A nanobody against Cas2, substitution by substitution

Our starting design was a nanobody of 124 residues, modelled with its three binding loops and part of its framework lying across the strands and neighbouring helices of the CRISPR-associated endonuclease Cas2. Every structure and every effect on binding described here came from computation, and none from experiment.

The target sequence was: MAYMLVYDIPKELSSLRVRVNRSLHAMNAKLVQHSVWKSKNLKGLMEVAKLIKANGGKAYILEEKFAFS

The starting nanobody was: QVQLVESGGGLVQPGGSLRLSCAASGFTFQIVFAAWFRQAPGKEREGVSWLISELGMRTYVDSVKDRFTISRHNANNTVYLQMNMLKPEDTAIYYCAAAQPPKEEEPLVLKMYWGQGTQVTVSS

This is the structural model for those sequences.
Amino acid sequence: MAYMLVYDIPKELSSLRVRVNRSLHAMNAKLVQHSVWKSKNLKGLMEVAKLIKANGGKAYILEEKFAFS
Amino acid sequence: QVQLVESGGGLVQPGGSLRLSCAASGFTFQIVFAAWFRQAPGKEREGVSWLISELGMRTYVDSVKDRFTISRHNANNTVYLQMNMLKPEDTAIYYCAAAQPPKEEEPLVLKMYWGQGTQVTVSS
Repeated sequence: MAYMLVYDIPKELSSLRVRVNRSLHAMNAKLVQHSVWKSKNLKGLMEVAKLIKANGGKAYILEEKFAFS
Repeated sequence: QVQLVESGGGLVQPGGSLRLSCAASGFTFQIVFAAWFRQAPGKEREGVSWLISELGMRTYVDSVKDRFTISRHNANNTVYLQMNMLKPEDTAIYYCAAAQPPKEEEPLVLKMYWGQGTQVTVSS
């Protein structure tokens, strides 16, 4: 089962955005659209979501069925 | 308890419009994610649109872009789907799905609730 991470990182937090992108690429997550990624690695997505929320961003994780375009 | 009820479906001619409503009750907090899915006869349920209003984010499946608009009314936890320029291909049962923020001890994956569906028939 795969999951969808959706997030918003304030523009001024550029270093957080770089860290998040790096982490998502490292776990081989797939970009669905801007700030929307999918992966089977739920633990990895939860760690990224936790990082975003701890630094003033917003993040949600949903089931893969919601990752359509 | 937690309940989603769709309304606004019906029979309409091609080129017509309908507005679907999804009334949420029993939710402790405001809806943070809302979606519409549809299922045509003999087909699998497919996503139509979703909304995360707090993030200002919306998406639509390609076949409904520029014709359908998803929205949420802040005051009453009601989700809408405005459907314009309807085509026979839009004929389906439309389902609303919604989630409120996760509780502190629950996983970060949003718990989704589903409505019973409302029939939309576009017929010439």

Numbering ran sequentially along each chain, without an antibody scheme. The binder's Val32 in CDR1, Ile52, Glu54 and Leu55 in CDR2, and Leu110 in CDR3 gathered around target Tyr60. Leu110 also formed a backbone hydrogen bond with target Ile61. In a second patch, binder Phe33, Ala35, Phe37, Trp50, Met112 and Trp114 surrounded target Phe66. Each candidate was built from and compared with the reference, the best design so far, which initially meant this one.

The first candidate carried E54S and M112T and was predicted to bind more weakly. Glu54 had formed a salt bridge with target Lys58 and a hydrogen bond to Tyr60, but the short serine hardly reached either. Thr112 still rested on target Phe66, so the more visible change was at position 54.

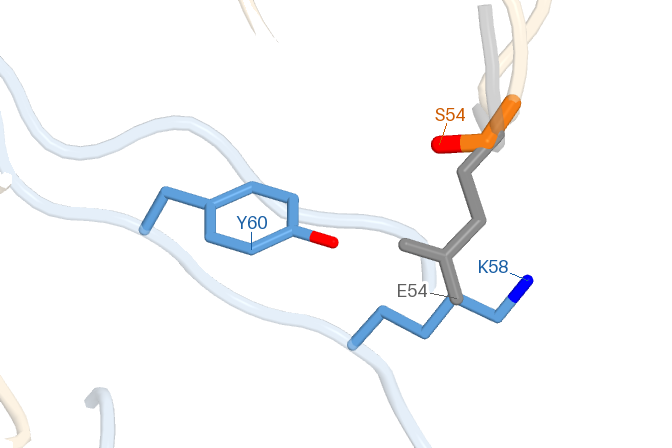
E54S beside target Lys58 and Tyr60, with the old side chain gray, the new one orange and target residues blue. Each close-up shows one of several predicted models, with close polar atoms joined by dashes; the description keeps to bonds found in a majority of the models.

Combining I52T, L55F and L110V gave a large predicted loss. All three original side chains had leaned on target Tyr60, so one patch was disturbed from several sides. No reliable pose emerged, which left the new contacts unknown.

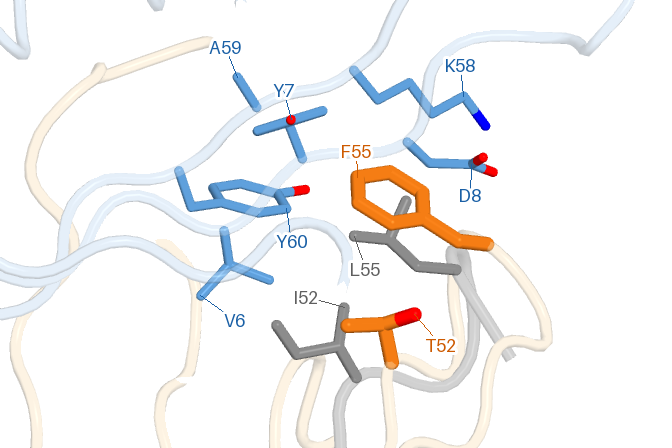
L55F and I52T with target Val6, Tyr7, Asp8, Lys58, Ala59 and Tyr60.

L55Y with T59N was predicted to be harmful. Leu55 had lain against target Tyr7, Lys58 and Tyr60, whereas tyrosine met Asp8 instead. Asn59 gave up threonine's hydrogen bond to target Gln33 and its contact with Phe68, so either substitution could have contributed.

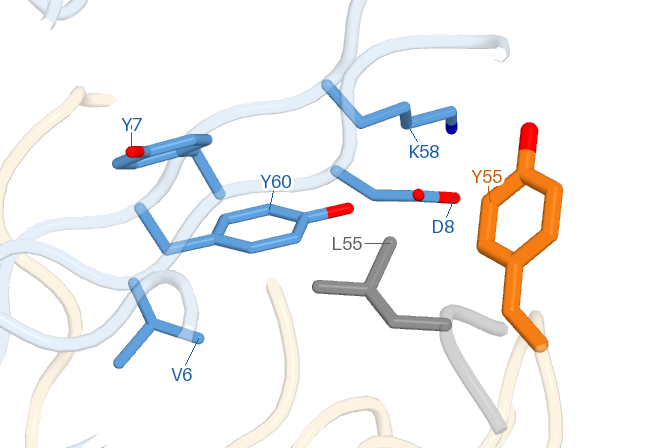
L55Y with target Val6, Tyr7, Asp8, Lys58 and Tyr60.

W50Y, L55Q and L108F together left predicted binding about the same, and the reference stayed. Tyr50 traded target Met4, Phe66 and Phe68 for Gln33 and Val36, Gln55 found no steady partner, and Phe108 left target Met46. The nanobody shifted, and new contacts, such as its Arg45 against target Phe66, may have compensated.

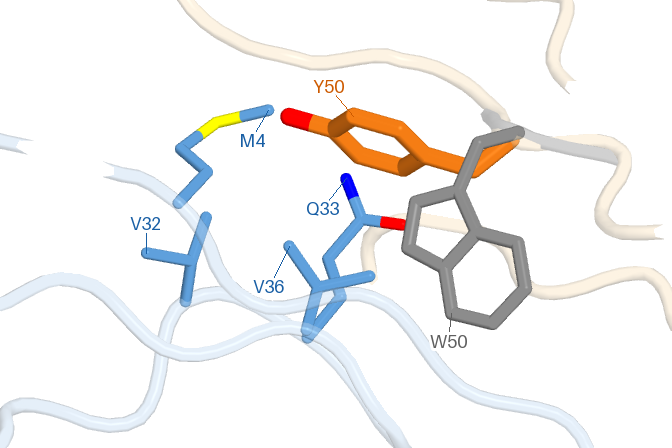
W50Y near target Met4, Gln33 and Val36, with the old binder laid onto the new pose.

With M57F and L110F, the nanobody was predicted to bind far worse. Met57 had touched target Val6, and Leu110 had fitted against target Tyr60 and Leu62. The rigid rings may have been hard to accommodate, but there was no trustworthy pose to check.

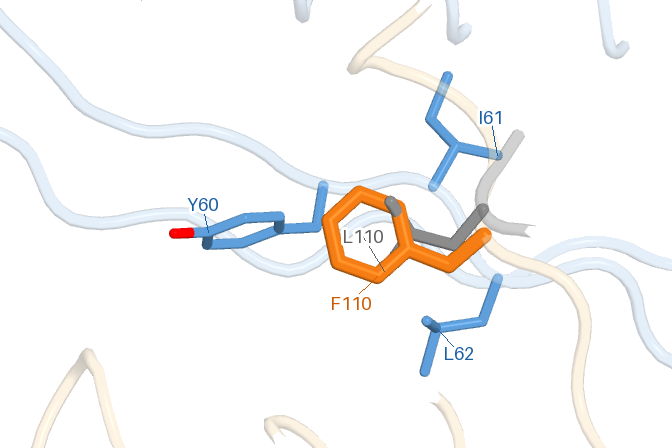
L110F with target Tyr60, Ile61 and Leu62.

A35G plus V109I brought a predicted loss. Glycine removed the methyl group that had touched target Phe66, while Ile109 kept target Leu42 and Ile61 but lost Tyr3 and Leu62. As the pose moved, binder Phe33 also came off target Phe66, suggesting that this patch had loosened.

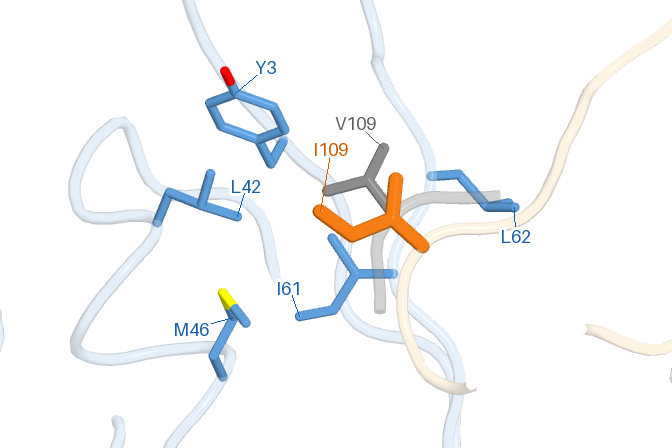
V109I among target Tyr3, Leu42, Met46, Ile61 and Leu62.

The candidate with L55P and L110V was predicted to bind more weakly. Proline held none of the contacts of Leu55. The shorter Val110 kept target Tyr60 and the backbone bond but no longer reached Leu62, and the nanobody shifted, drawing its Phe33 and Ala35 away from target Phe66.

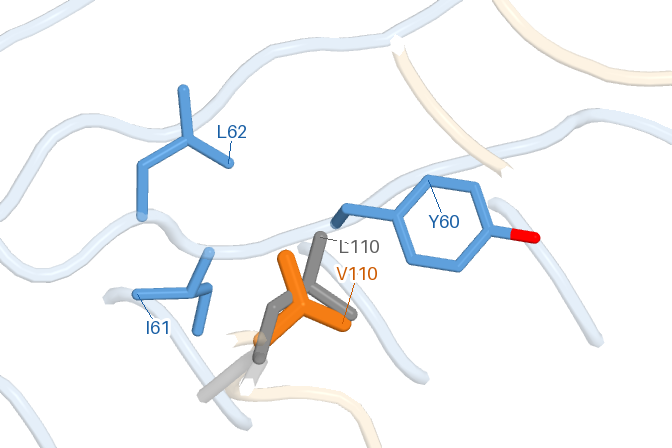
L110V with target Tyr60, Ile61 and Leu62.

V32F, E54Q and M112N were jointly predicted to be harmful. Phe32 stayed on target Tyr60 and Asn112 on target Phe66, but neutral Gln54 lost both the salt bridge and the hydrogen bond. A new salt bridge from binder Glu106 to target Lys53 apparently did not make up the difference.

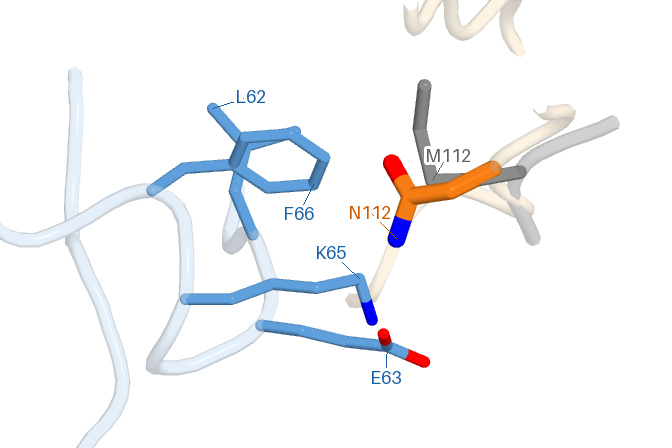
M112N with target Leu62, Glu63, Lys65 and Phe66.

F33M, M57N and M112E produced a large predicted loss. The original residues had covered hydrophobic target side chains: Val6, Leu62 and Phe66. Burying an amide or a charge there would plausibly be costly, although no dependable pose was available to confirm it.

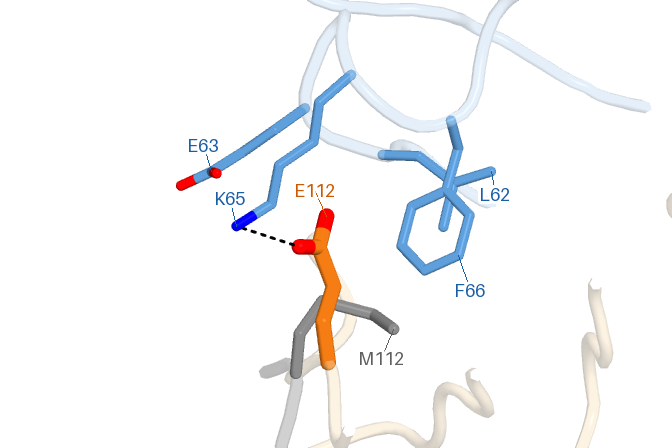
M112E with target Leu62, Glu63, Lys65 and Phe66.

Next came T59D with L110I, which was predicted to bind worse. Asp59 preserved the hydrogen bond to target Gln33 but lost Phe68. Ile110 still lay against target Tyr60 and Leu62, yet its backbone bond to Ile61 disappeared, and one formed from binder Leu108 instead.

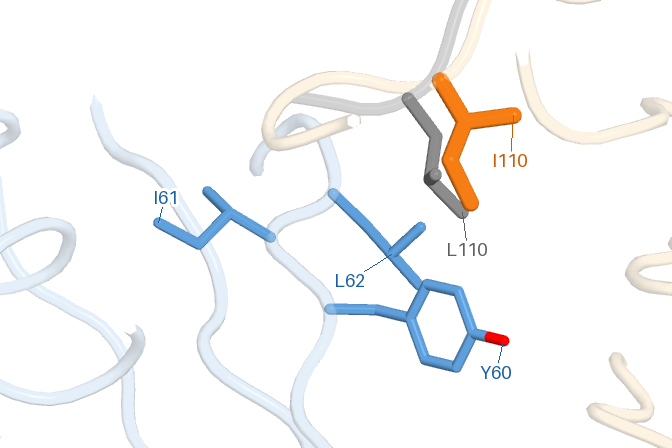
L110I with target Tyr60, Ile61 and Leu62.

Pairing L55Y with L110V led to a predicted loss. Tyr55 retained only Lys58 among leucine's target partners, and Val110 again fell short of target Leu62. The pose moved as well, taking binder Phe33 and Ala35 off target Phe66.

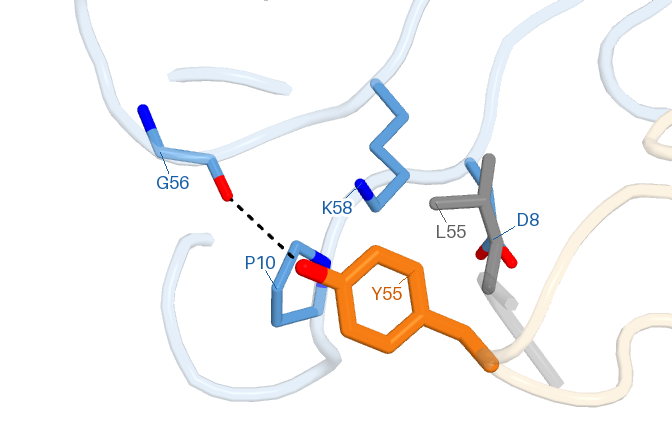
L55Y near target Asp8, Pro10, Gly56 and Lys58, with the old binder laid onto the new pose.

L108I and L110Y weakened predicted binding. Ile108 lost leucine's contact with target Met46, while Tyr110 kept target Tyr60, Leu62 and the backbone bond. Keeping the same neighbours does not guarantee an equally good fit, and the contacts alone did not settle the cause.

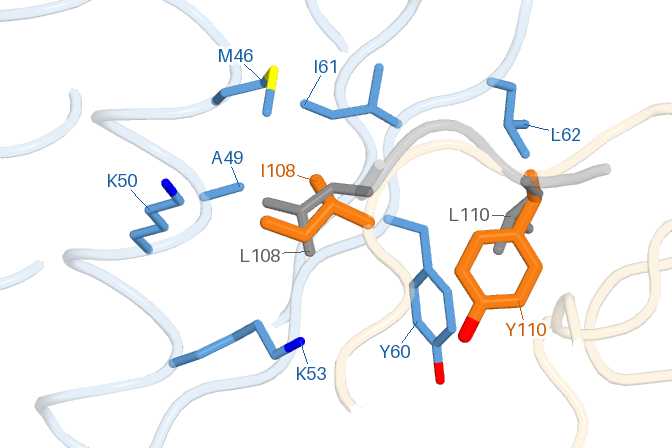
L110Y and L108I with target Met46, Ala49, Tyr60, Ile61 and Leu62.

V32I with I52W was predicted to be harmless, though no improvement, and was not kept. Ile32 remained on target Tyr60, and the larger Trp52 added target Leu62 to Val6 and Tyr60. Meanwhile binder Leu55 lost target Lys58 and Tyr60, perhaps cancelling the benefit.

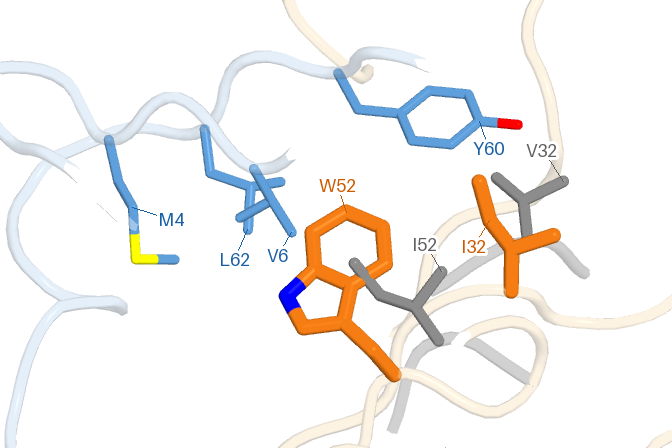
I52W and V32I with target Met4, Val6, Tyr60 and Leu62.

E54W and R58I made little predicted difference, so the reference stood. Tryptophan replaced glutamate's polar bonds with packing against target Val6, Lys58 and Tyr60, while binder position 58 had little contact before or after. Packing could apparently stand in for the salt bridge.

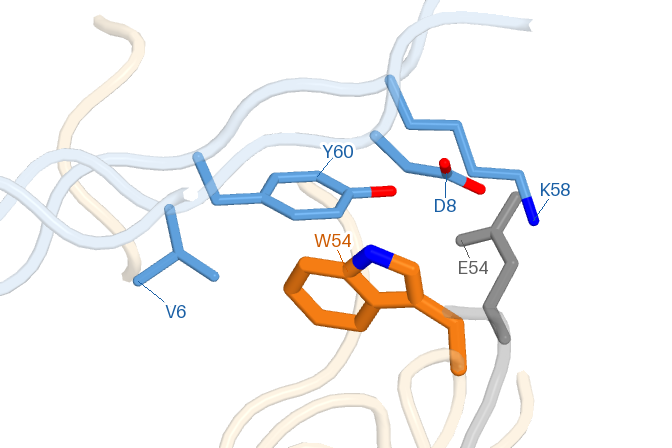
E54W with target Val6, Asp8, Lys58 and Tyr60.

The candidate bearing A97P and L110I was predicted to bind more weakly. Ala97 had only grazed target Phe66, proline made no steady contact, and Ile110 kept leucine's partners, so the contacts explained little. Proline's constrained backbone or isoleucine's branching near the backbone may have mattered.

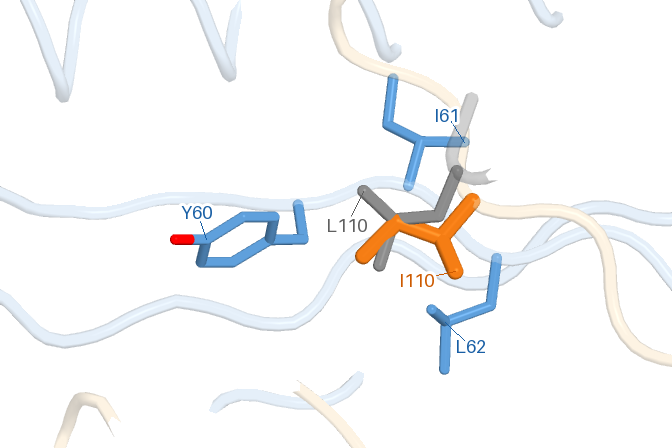
L110I beside target Tyr60, Ile61 and Leu62.

For V32P with I52V, the result was a predicted loss. Pro32 let go of target Tyr60, and the smaller Val52 kept that ring but lost target Val6. The nanobody settled differently, shedding contacts with target Lys65 and Phe66.

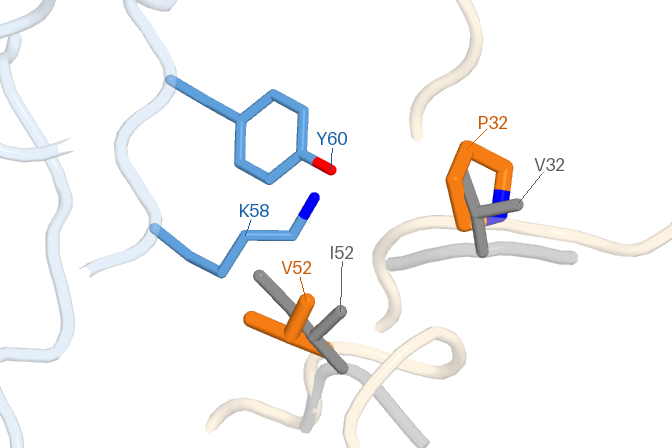
I52V and V32P near target Lys58 and Tyr60, with the old binder laid onto the new pose.

With V32A, L55F and L108Y, the nanobody was predicted to bind far more tightly, and it became the reference. Phe55 kept leucine's target partners, Tyr7, Lys58 and Tyr60, and added Val6, Asp8 and Ala59, spreading across two strands. Ala32 still met target Tyr60, whereas Tyr108 lost its packing against target Met46 and only brushed Ile61. The broad, nonpolar ring at position 55 seemed the likeliest contributor, but it was never tested alone, and it had earlier been part of a large predicted loss alongside I52T and L110V.

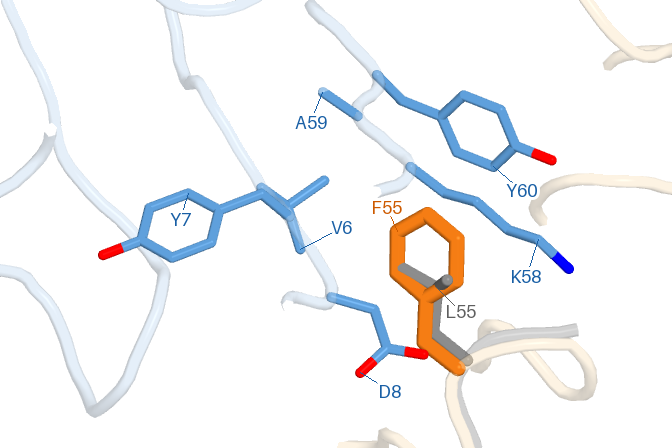
L55F with target Val6, Tyr7, Asp8, Lys58, Ala59 and Tyr60.

Adding E54D and M112T to that reference gave a predicted gain, and both were carried forward. The shorter Asp54 lost the bonds to target Lys58 and Tyr60. Thr112 stayed on target Phe66, now joined by binder Ala97, while binder Leu110 lost target Leu62. These contacts did not readily explain the gain, particularly since M112T had accompanied a predicted loss when paired with E54S.

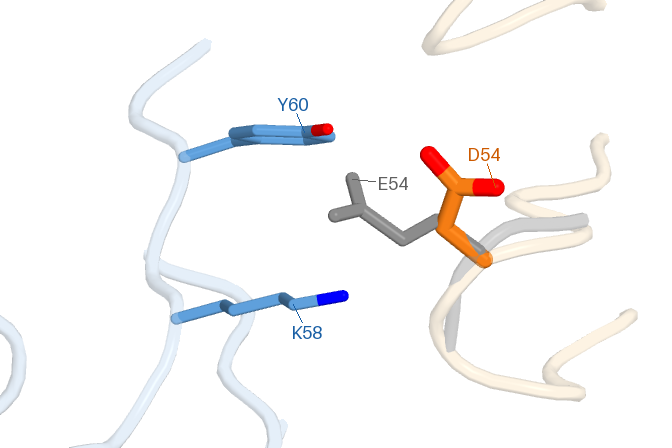
E54D with target Lys58 and Tyr60.

I52V, P102N and Y108S, made on the updated reference, were predicted to be harmful. Val52 kept target Val6 and Tyr60, and Ser108 gained hydrogen bonds to target Lys53 and the Ile61 backbone. However, Asn102 lost proline's contact with target Tyr60, binder Phe55 left target Ala59, and binder Pro107 left target Met46. The lost packing may have outweighed the new polar bonds.

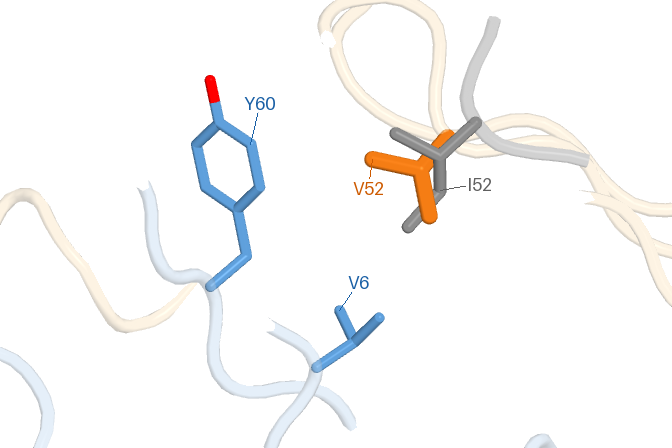
I52V with target Val6 and Tyr60.

The best design overall therefore carried V32A, E54D, L55F, L108Y and M112T. It was predicted to bind far more tightly than the start, with a confidently modelled interface.

Its sequence was: QVQLVESGGGLVQPGGSLRLSCAASGFTFQIAFAAWFRQAPGKEREGVSWLISDFGMRTYVDSVKDRFTISRHNANNTVYLQMNMLKPEDTAIYYCAAAQPPKEEEPYVLKTYWGQGTQVTVSS

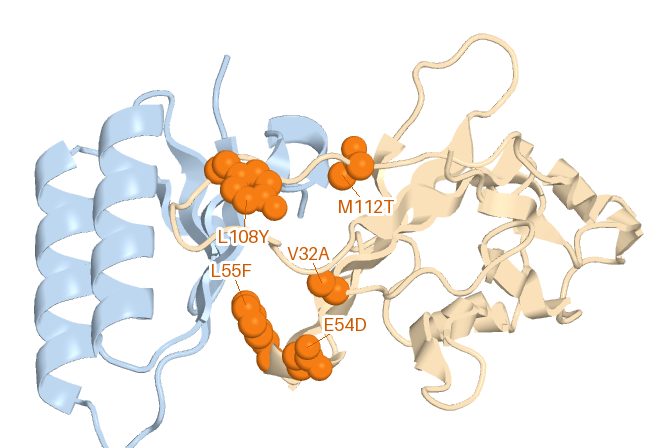
The final complex, with the target pale blue, the binder pale orange and side chains that differ from the start as orange spheres.

So what did this target want from a binder? The predictions favored hydrophobic cover around target Tyr60, with phenylalanine at binder position 55 spanning the strands, supported by Ile52, Met57 and Pro102. They favored leucine at binder position 110, bonded through its backbone to target Ile61. Every candidate that replaced it was predicted to bind worse, although each had other substitutions too. Around target Phe66, the favored design kept the binder's aromatic Phe33, Phe37, Trp50 and Trp114, with small alanines at 35 and 97.

There was more freedom at binder positions 32, 54, 108 and 112, and the salt bridge to target Lys58 was dispensable. The predictions argued against combinations that shrank binder Ile52, put tyrosine or proline at 55, or brought a charge up to target Phe66. Since substitutions always came in groups, these preferences remained inferences about residues working together.